# Tuning a nanobody against an ATP synthase subunit

The target is a Parcubacteria protein containing the N-terminal domain of the ATP synthase F1 delta/epsilon subunit. The binder is a nanobody, with three variable loops (CDR1, CDR2 and CDR3) on a conserved framework. All structures and binding effects here are computed predictions, not measurements.

Target sequence: MSENNMHVSVYSLGKTLYEGTVASATLPAEDGVIGILPHHVPLMTALKSGQMAVHTETGEQTFSIAGGFAYTDGKYLVVLAD

Starting nanobody: QVQLQESGGGSVQAGGSLRLSCVASGSIFSIAQTDWYRQAPGKQRELVAGILSGGSTIYGDFVKGRFTISRDNAKNTVYLQMDSLKPEDTAVYYCAAWIQRSNTLPDVYWGHGTQVTVSS

This is the structural model for those sequences.
Amino acid sequence: MSENNMHVSVYSLGKTLYEGTVASATLPAEDGVIGILPHHVPLMTALKSGQMAVHTETGEQTFSIAGGFAYTDGKYLVVLAD
Amino acid sequence: QVQLQESGGGSVQAGGSLRLSCVASGSIFSIAQTDWYRQAPGKQRELVAGILSGGSTIYGDFVKGRFTISRDNAKNTVYLQMDSLKPEDTAVYYCAAWIQRSNTLPDVYWGHGTQVTVSS
């Protein structure tokens, strides 16, 4: 078993914009795009306006966000979008 | 097509050093980030080191200053210098890179892995 996943939750204004199990995520951090894979070390980062993406078994999904914050511990990725 | 190729693995005695290379080739607009992960038999894959487009670096806690990630943008190559190697560093080491093939969001690509074996 070599496949690894993490759980992503994206929230904005009391709504869940996305929730799912993904193989990777790409976030618009303030100093550029940052990539998150399962088992990443703990990280909290501010996000700027831009696109984020998640990759699943079925393909890529992208979301426009106006900024916010992200936290990951390698098992979960939580995005609090503006 | 984009390809990642690891090299530099092998067998070494405890206390020794190895330098891993991850070379990206093909149709590349830019590389946003390159990470090294490792996986030992029976264990989950874990982050060893990462280098972001801006040059910031991230290391797993177990590294404790023994490994250094660096990048040569002219060669599309990322290095992992591994010093003071221990038997518990034995694993297959994989590079993963977020690569833009065009002016779109990057996709993640994986290399095939290179074996590192550290004997006591």
């Amino acid at each position: 078993m070599s496949e690894n996943n993490m759980h992503v939750s994206v929230y904005s204004l009391g709504k869940t914009l996305y929730e799912g199990t993904v193989a990777s995520a790409t976030l618009p951090a303030e100093d550029g795009v940052i990539g998150i894979l399962p088992h990443h070390v703990p990280l909290m980062t501010a996000l700027k306006s831009g696109q984020m993406a998640v990759h699943t078994e079925t393909g890529e999904q992208t979301f426009s966000i106006a900024g916010g914050f992200a936290y990951t511990d390698g098992k979960y990725l939580v995005v609090l979008a503006d | 097509q984009v390809q990642l190729q690891e090299s530099g693995g092998g067998s070494v005695q405890a206390g020794g050093s190895l330098r891993l290379s991850c070379v990206a080739s093909g149709s590349i607009f830019s590389i946003a980030q390159t990470d090294w992960y490792r996986q030992a038999p029976g264990k989950q894959r874990e982050l060893v080191a990462g280098i972001l487009s801006g040059g910031s670096t991230i290391y797993g806690d177990f590294v404790k200053g023994r490994f250094t990630i660096s990048r040569d943008n002219a060669k599309n190559t990322v290095y992992l210098q591994m010093d003071s190697l221990k038997p518990e560093d034995t694993a297959v080491y994989y590079c993963a890179a977020w690569i833009q093939r065009s002016n779109t969001l990057p996709d993640v690509y994986w290399g095939h892995g290179t074996q590192v074996t550290v004997s006591s």

Numbering runs sequentially along each chain and follows no antibody scheme.

The starting design lies along the target's strand from Gly32 to Ile36 and the loop that follows it. Binder Gln33 hydrogen-bonds to the backbone of target Gly35, Leu52 rests on target Ile34, and Trp98 covers target Gly35, Ile36 and Leu37. Framework residues Tyr37, Gln44, Leu47 and Trp110 meet the target loop between Leu37 and Val41, while CDR3 residues 105 to 107 reach neighboring strands.

Each design mutates the best one so far, called the parent. Mutated residues always belong to the binder.

## Design 1

Leu52 to Asn changes the CDR2 residue on target Ile34, and Leu105 to Val shortens a CDR3 side chain lying against target Gln51 and Thr62. The pair comes out behind in the prediction, with no reliable binding pose. Polar Asn may suit the greasy Ile34 poorly, and Val may lack reach, but the effects cannot be separated.

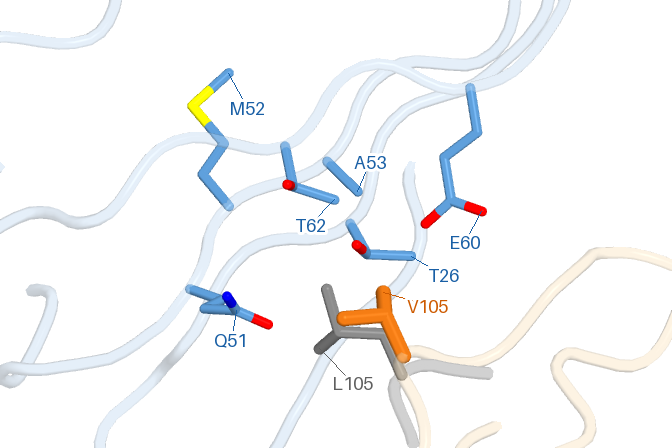
Leu105 to Val near target Gln51 and Thr62, with the old side chain gray, the new one orange and target residues blue. Each close-up shows one of several predicted models, with close polar atoms joined by dashes; the description keeps to bonds found in a majority of the models.

## Design 2

Trp98 to Lys replaces the CDR3 ring spanning target Gly35, Ile36 and Leu37, while Leu105 to His alters the contact with target Gln51 and Thr62. Together they are computed to be strongly unfavorable, and the nanobody finds no convincing placement. A thin, charged lysine is probably a poor substitute for a broad ring on a nonpolar patch, though His105 may contribute.

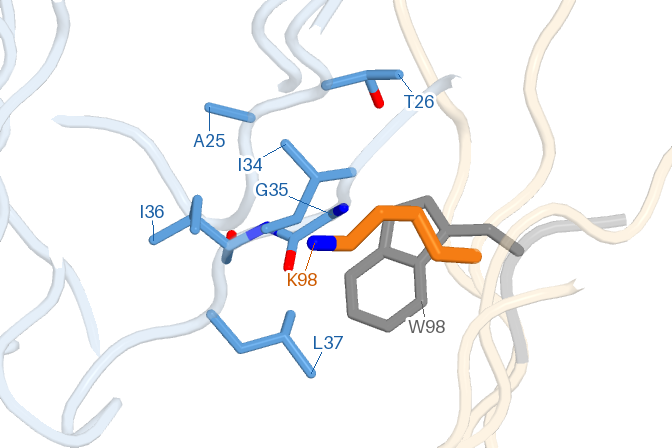
Trp98 to Lys, overlaid on the parent's pose, beside target Gly35, Ile36 and Leu37.

## Design 3

Ser53 in CDR2, which grazes target Asp31, becomes Phe. Asp107 in CDR3, hydrogen-bonded to target His55 and near the like-charged Glu60, becomes Arg. The prediction is essentially unchanged, so the parent stays.

Phe53 finds no lasting partner, Arg107 leans on His55, and Trp98 picks up target Thr26. Relief from charge repulsion may offset the lost hydrogen bond.

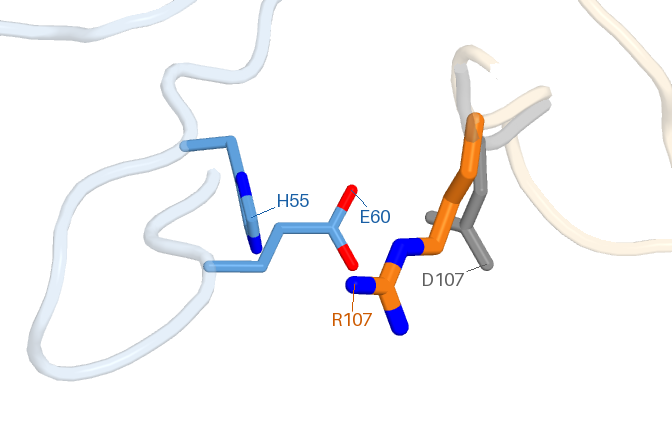
Asp107 to Arg with target His55 and Glu60.

## Design 4

Leu52 to Gly removes the side chain on target Ile34, and Pro106 to Thr replaces the CDR3 ring on target Val33. This design falls far behind in the prediction and has no dependable pose. Both mutations give up nonpolar surface and free the backbone, which could loosen the loops on either side of the target strand.

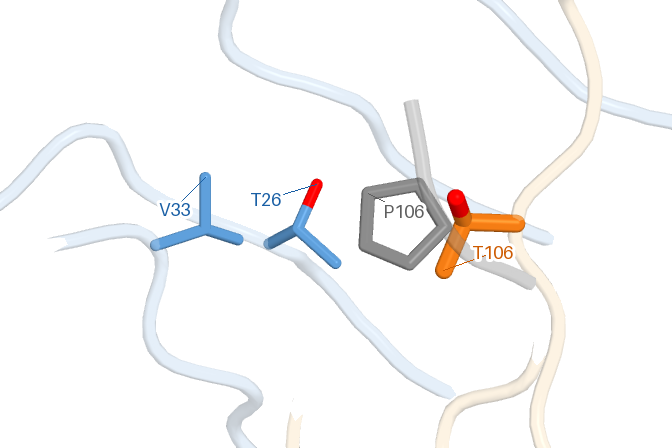
Pro106 to Thr near target Thr26 and Val33.

## Design 5

Next come Leu52 to Pro, at the contact with target Ile34, and Leu105 to Met, beside target Gln51 and Thr62. The computed effect is strongly unfavorable, and the binding mode is uncertain. Methionine is a fairly mild replacement, so proline's backbone restriction in CDR2 is a plausible, unproven cause.

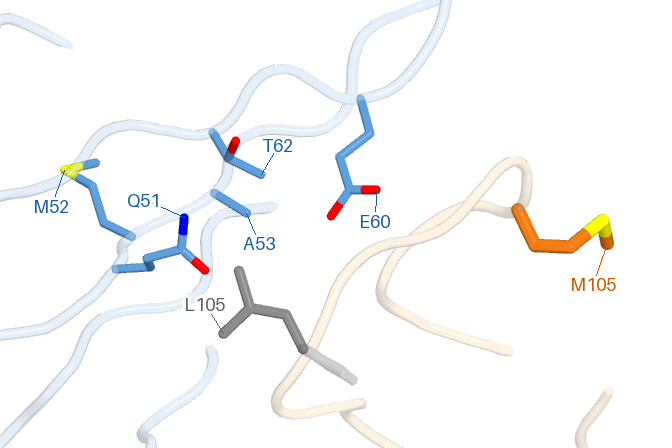
Leu105 to Met, overlaid on the parent's pose, near target Gln51 and Thr62.

## Design 6

Two neighbors change: Leu105, on target Gln51 and Thr62, becomes His, and Pro106, on target Val33, becomes Leu. The parent comes out ahead in the prediction.

His105 now lies against target Glu60. Leu106 keeps Val33 and hydrogen-bonds through its backbone to target His55, and Trp98 gains target Thr26. Asp107, however, loses its bond to His55 and moves away from Glu60. CDR3 seems to rearrange, with new contacts that do not repay the old ones.

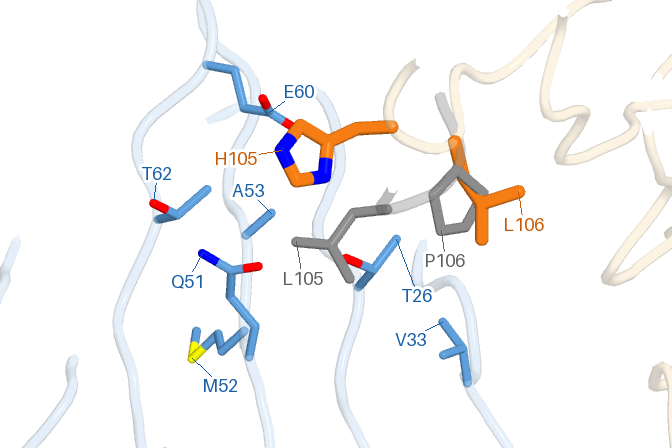
Leu105 to His and Pro106 to Leu among target Val33, Gln51, Glu60 and Thr62.

## Design 7

Gln33 to Val changes the CDR1 residue bonded to the backbone of target Gly35. Ile58 to Lys puts a charge where CDR2 brushes target His40 and Val41. The combination is computed to be highly unfavorable, leaving no trustworthy pose. Valine's side chain cannot hydrogen-bond, and lysine may sit badly beside Val41, so either could be responsible.

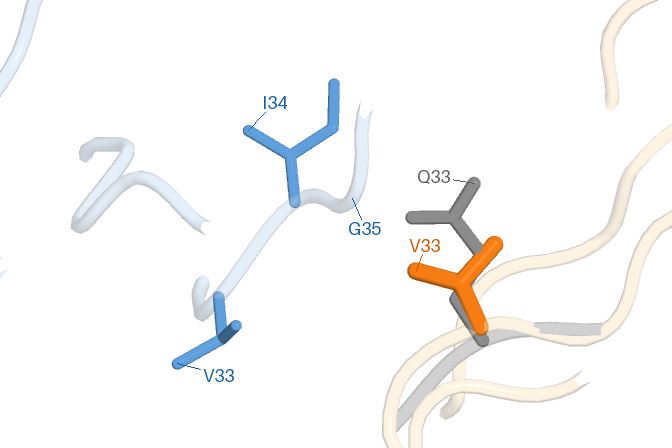
Gln33 to Val, overlaid on the parent's pose, against target Val33, Ile34 and Gly35.

## Design 8

Gln100 to Arg and Thr104 to Asp introduce opposite charges at CDR3 positions with no persistent target contact. The pair comes out ahead in the prediction and becomes the new parent.

Arg100 only skims target Val33, and Asp104 has no steady partner on the target, so their contacts do not explain the gain. They might help organize the loop. In this parent's model, Trp98 also reaches target Ser24, and Tyr37 hydrogen-bonds to the backbone of target Pro38.

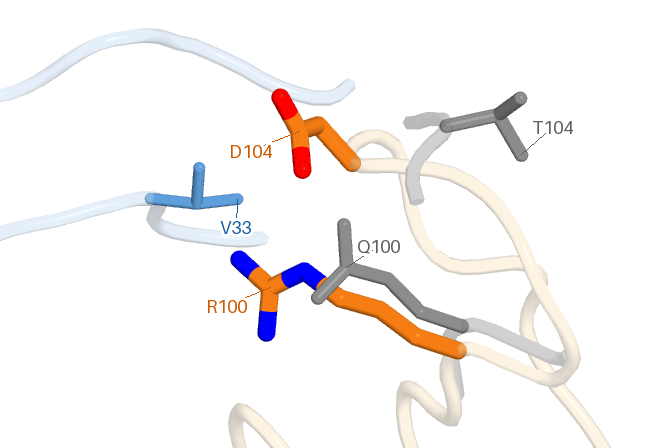
Gln100 to Arg and Thr104 to Asp, shown with target Val33.

## Design 9

Gln33 to Trp and Trp98 to Gln swap the residue bonded to target Gly35 with the ring covering target Ser24 and Gly35 through Leu37. The swap lands far behind in the prediction, without a settled pose. Placement evidently matters: Trp may crowd the strand at position 33, while Gln offers much less nonpolar surface at 98.

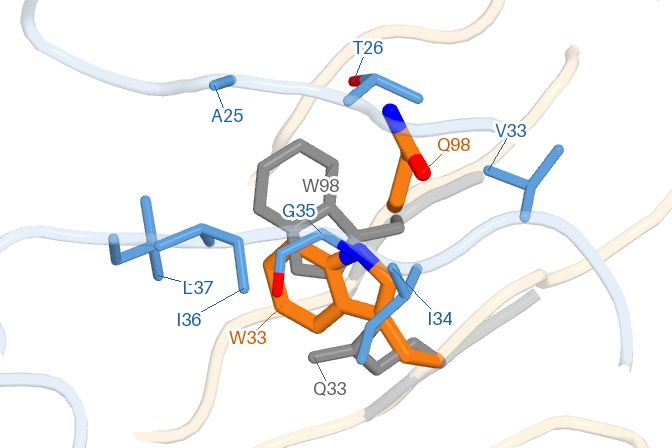
Gln33 to Trp and Trp98 to Gln, overlaid on the parent's pose, along target Val33 to Leu37.

## Design 10

Gln33 to Ser shortens the hydrogen-bonding partner of target Gly35, and Leu52 to Ile reshapes the side chain on target Ile34. The result is computed to be very unfavorable.

Ile52 keeps Ile34 and adds target Asp31, which also hydrogen-bonds to binder Ser56, and Trp98 gains target Thr26. But Ser33 merely grazes target Val33 and Gly35, and Tyr37 loses both its bond to target Pro38 and its contact with His39. Serine is probably too short to anchor the strand, although Ile52 may also shift the fit.

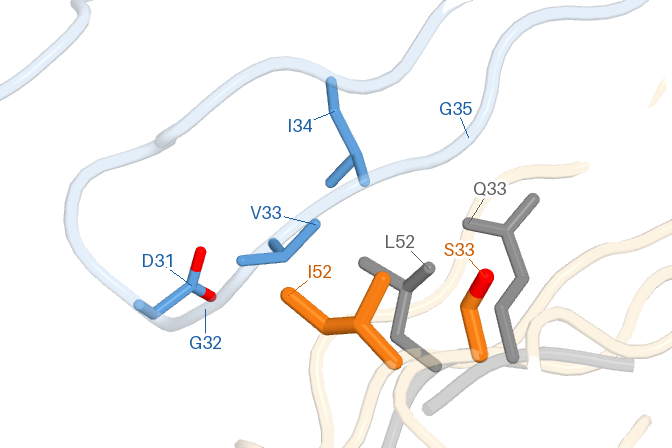
Gln33 to Ser and Leu52 to Ile beside target Asp31, Val33, Ile34 and Gly35.

## Design 11

Leu52 to Glu places an acid at the contact with target Ile34. Pro106, which in this parent touches target Thr26 and Val33, becomes Thr. The prediction puts the design far behind, and its pose is unresolved. A charge likely suits Ile34 poorly, especially with target Asp31 nearby, but Thr106, shared with design 4, could also be responsible.

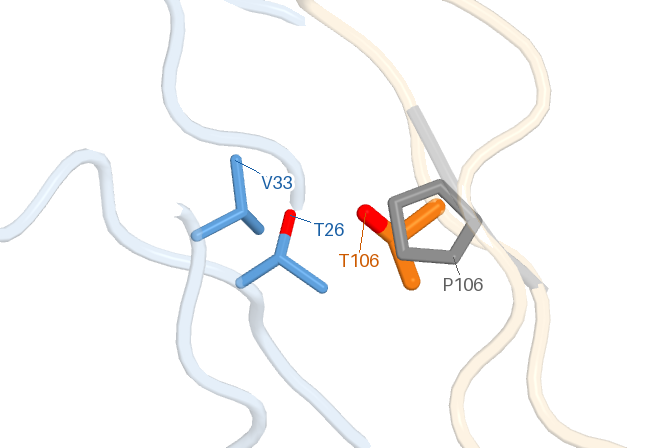
Pro106 to Thr alongside target Thr26 and Val33.

## Design 12

Ala96, lightly touching target Leu37 at the base of CDR3, becomes Pro, and Arg100, skimming target Val33, becomes Ile. These mutations are computed to be strongly unfavorable.

Pro96 sits more firmly on Leu37, Ile100 has no regular contact, and Trp98 adds target Thr26. The contacts do not account for the drop. Proline may strain the strand leading into CDR3, or Arg100 may have been supporting the loop.

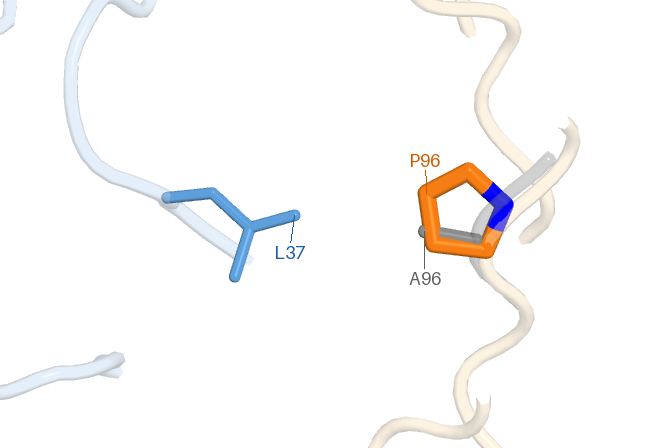
Ala96 to Pro next to target Leu37.

## Design 13

Asp35 to Ile changes a CDR1 residue at the edge of target Leu37, and Leu105 to Ser trims the side chain on target Gln51. The design trails far behind in the prediction, with no credible pose. Although Ile looks a natural neighbor for Leu37, Asp35 may have a structural role, or serine may be too small to hold Gln51.

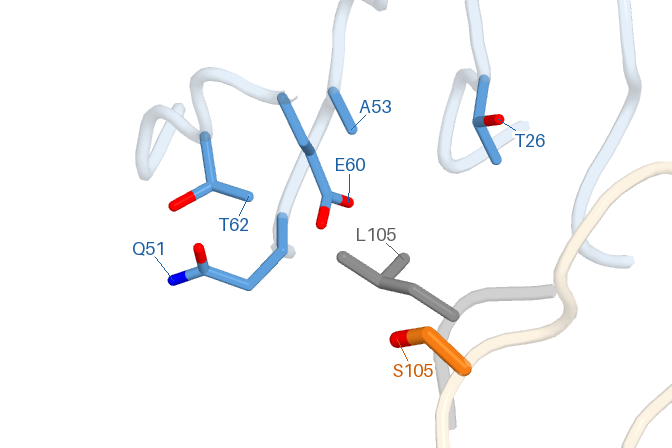
Leu105 to Ser, overlaid on the parent's pose, near target Gln51 and Thr62.

## Design 14

Leu52 to Phe enlarges the side chain on target Ile34, while Ile58 to Asp puts an acid in light contact range of target His40 and Val41. The computed outcome is heavily unfavorable.

Phe52 still rests on Ile34. Asp58 brushes only His40, and Tyr37 loses its bond to target Pro38. With both Lys and Asp at position 58 appearing in poorer designs, charge may be unwelcome beside Val41.

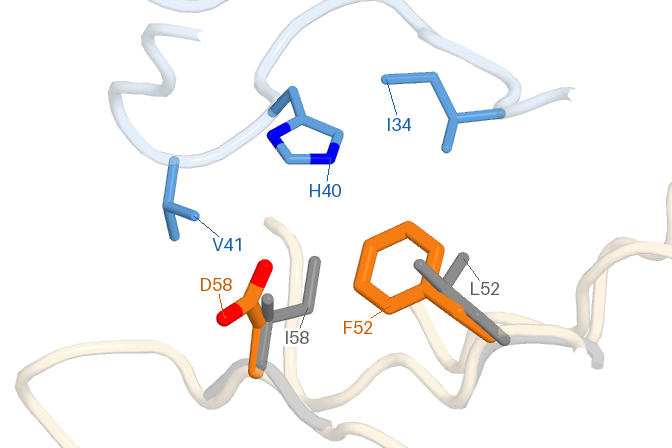
Leu52 to Phe and Ile58 to Asp with target Ile34, His40 and Val41.

## Design 15

Leu52 to Phe, on target Ile34, is now paired with Gly54 to Ser, at a CDR2 position with no consistent target contact. This combination is computed to be favorable and takes over as the parent.

Phe52 lies on Ile34, and Ser54 lightly touches target Asp31. Ile58 settles onto target Val41, and Trp98 gains target Thr26. The larger ring may fill the nonpolar surface better, though Ser54 could share the credit. Since design 14 also has Phe52, the gap between them comes from positions 54 and 58, with Asp58 the likelier liability.

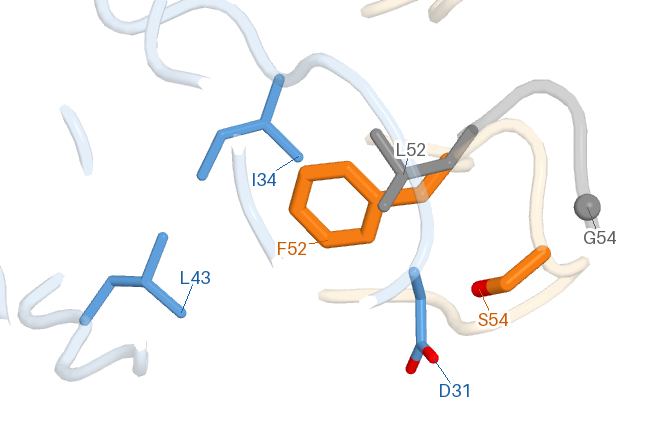
Leu52 to Phe and Gly54 to Ser near target Asp31, Ile34 and Leu43.

## Design 16

Thr34 to Ser in CDR1 and Asn103 to Thr in CDR3 alter residues that make no sustained contact with the target. The design comes out level in the prediction, and the parent is kept. Neither new side chain engages the target. Tyr37 loses its bond to target Pro38, suggesting that this bond alone is not decisive.

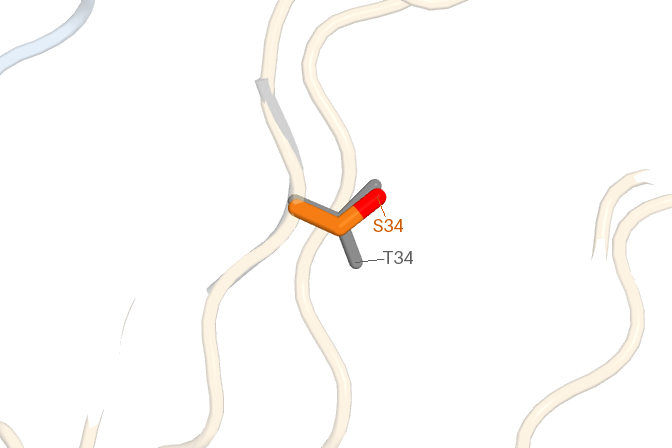
Thr34 to Ser, with no target residue close enough to show.

## Design 17

Phe29 to Tyr adds a hydroxyl in CDR1, and Ser102 to Gly removes a side chain in CDR3, both at positions without steady target contact. The computed effect is neutral, and neither mutation is carried forward. Both residues remain off the interface, which probably explains the tolerance.

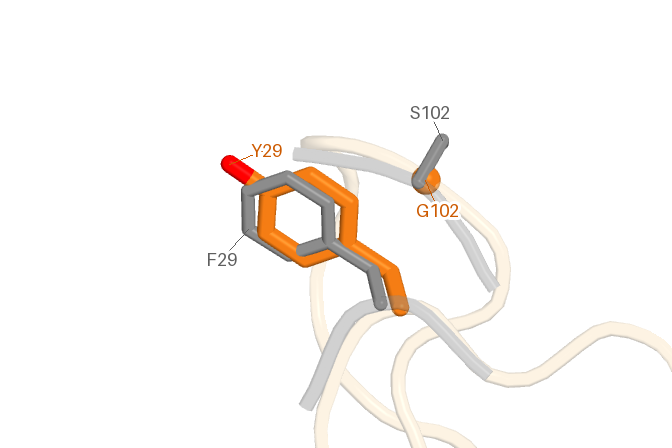
Phe29 to Tyr and Ser102 to Gly, with no target residue near enough to draw.

## The best design

Design 15 is the best overall, carrying Leu52 to Phe, Gly54 to Ser, Gln100 to Arg and Thr104 to Asp. It comes out far ahead of the start in the prediction, and its modeled interface is moderately confident.

Final nanobody: QVQLQESGGGSVQAGGSLRLSCVASGSIFSIAQTDWYRQAPGKQRELVAGIFSSGSTIYGDFVKGRFTISRDNAKNTVYLQMDSLKPEDTAVYYCAAWIRRSNDLPDVYWGHGTQVTVSS

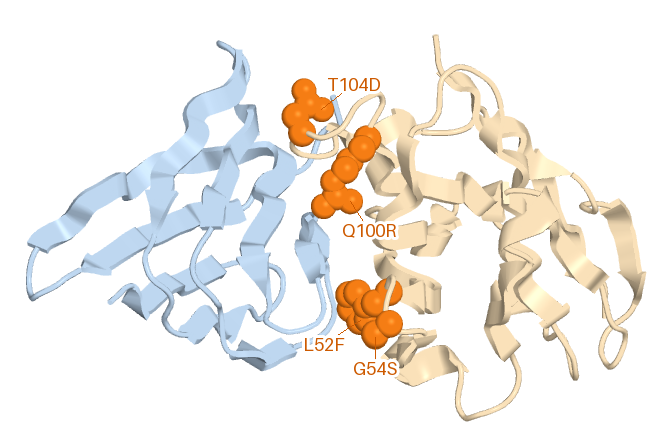
The final complex, with the target pale blue, the binder pale orange and the side chains that differ from the start as orange spheres.

## What this target wants

The predictions favor a largely nonpolar grip on the target's Val33 to Val41 stretch, anchored by a backbone hydrogen bond. Because mutations came in pairs, each single-position preference is an inference.

At the center, they favor Gln33, long and polar enough to bond to target Gly35, and the broad ring of Trp98 across target Ser24 to Thr26 and Gly35 to Leu37. Target Ile34 suits a large hydrophobic residue at 52, with Phe in the best design, and target Val41 suits the uncharged Ile58. Leu105 and Pro106 hold CDR3 against target Gln51 and Val33.

Binder Tyr37, Val108 and Trp110 surround target Leu37, while Gln44 and Leu47 meet target His39 to Val41. These were never varied, so their support comes from modeled contacts alone.

The predictions argue against replacing Gln33, Trp98, Leu105 or Pro106 with the alternatives tried, against polar residues, Gly or Pro at 52, and against charge at 58. Pro96 and Ile35 also warrant caution. There is more freedom at the margins, where changes at 29, 34, 53, 102, 103 and 107 are computed to be about neutral, and Arg100, Asp104 and Ser54 accompany the predicted gains.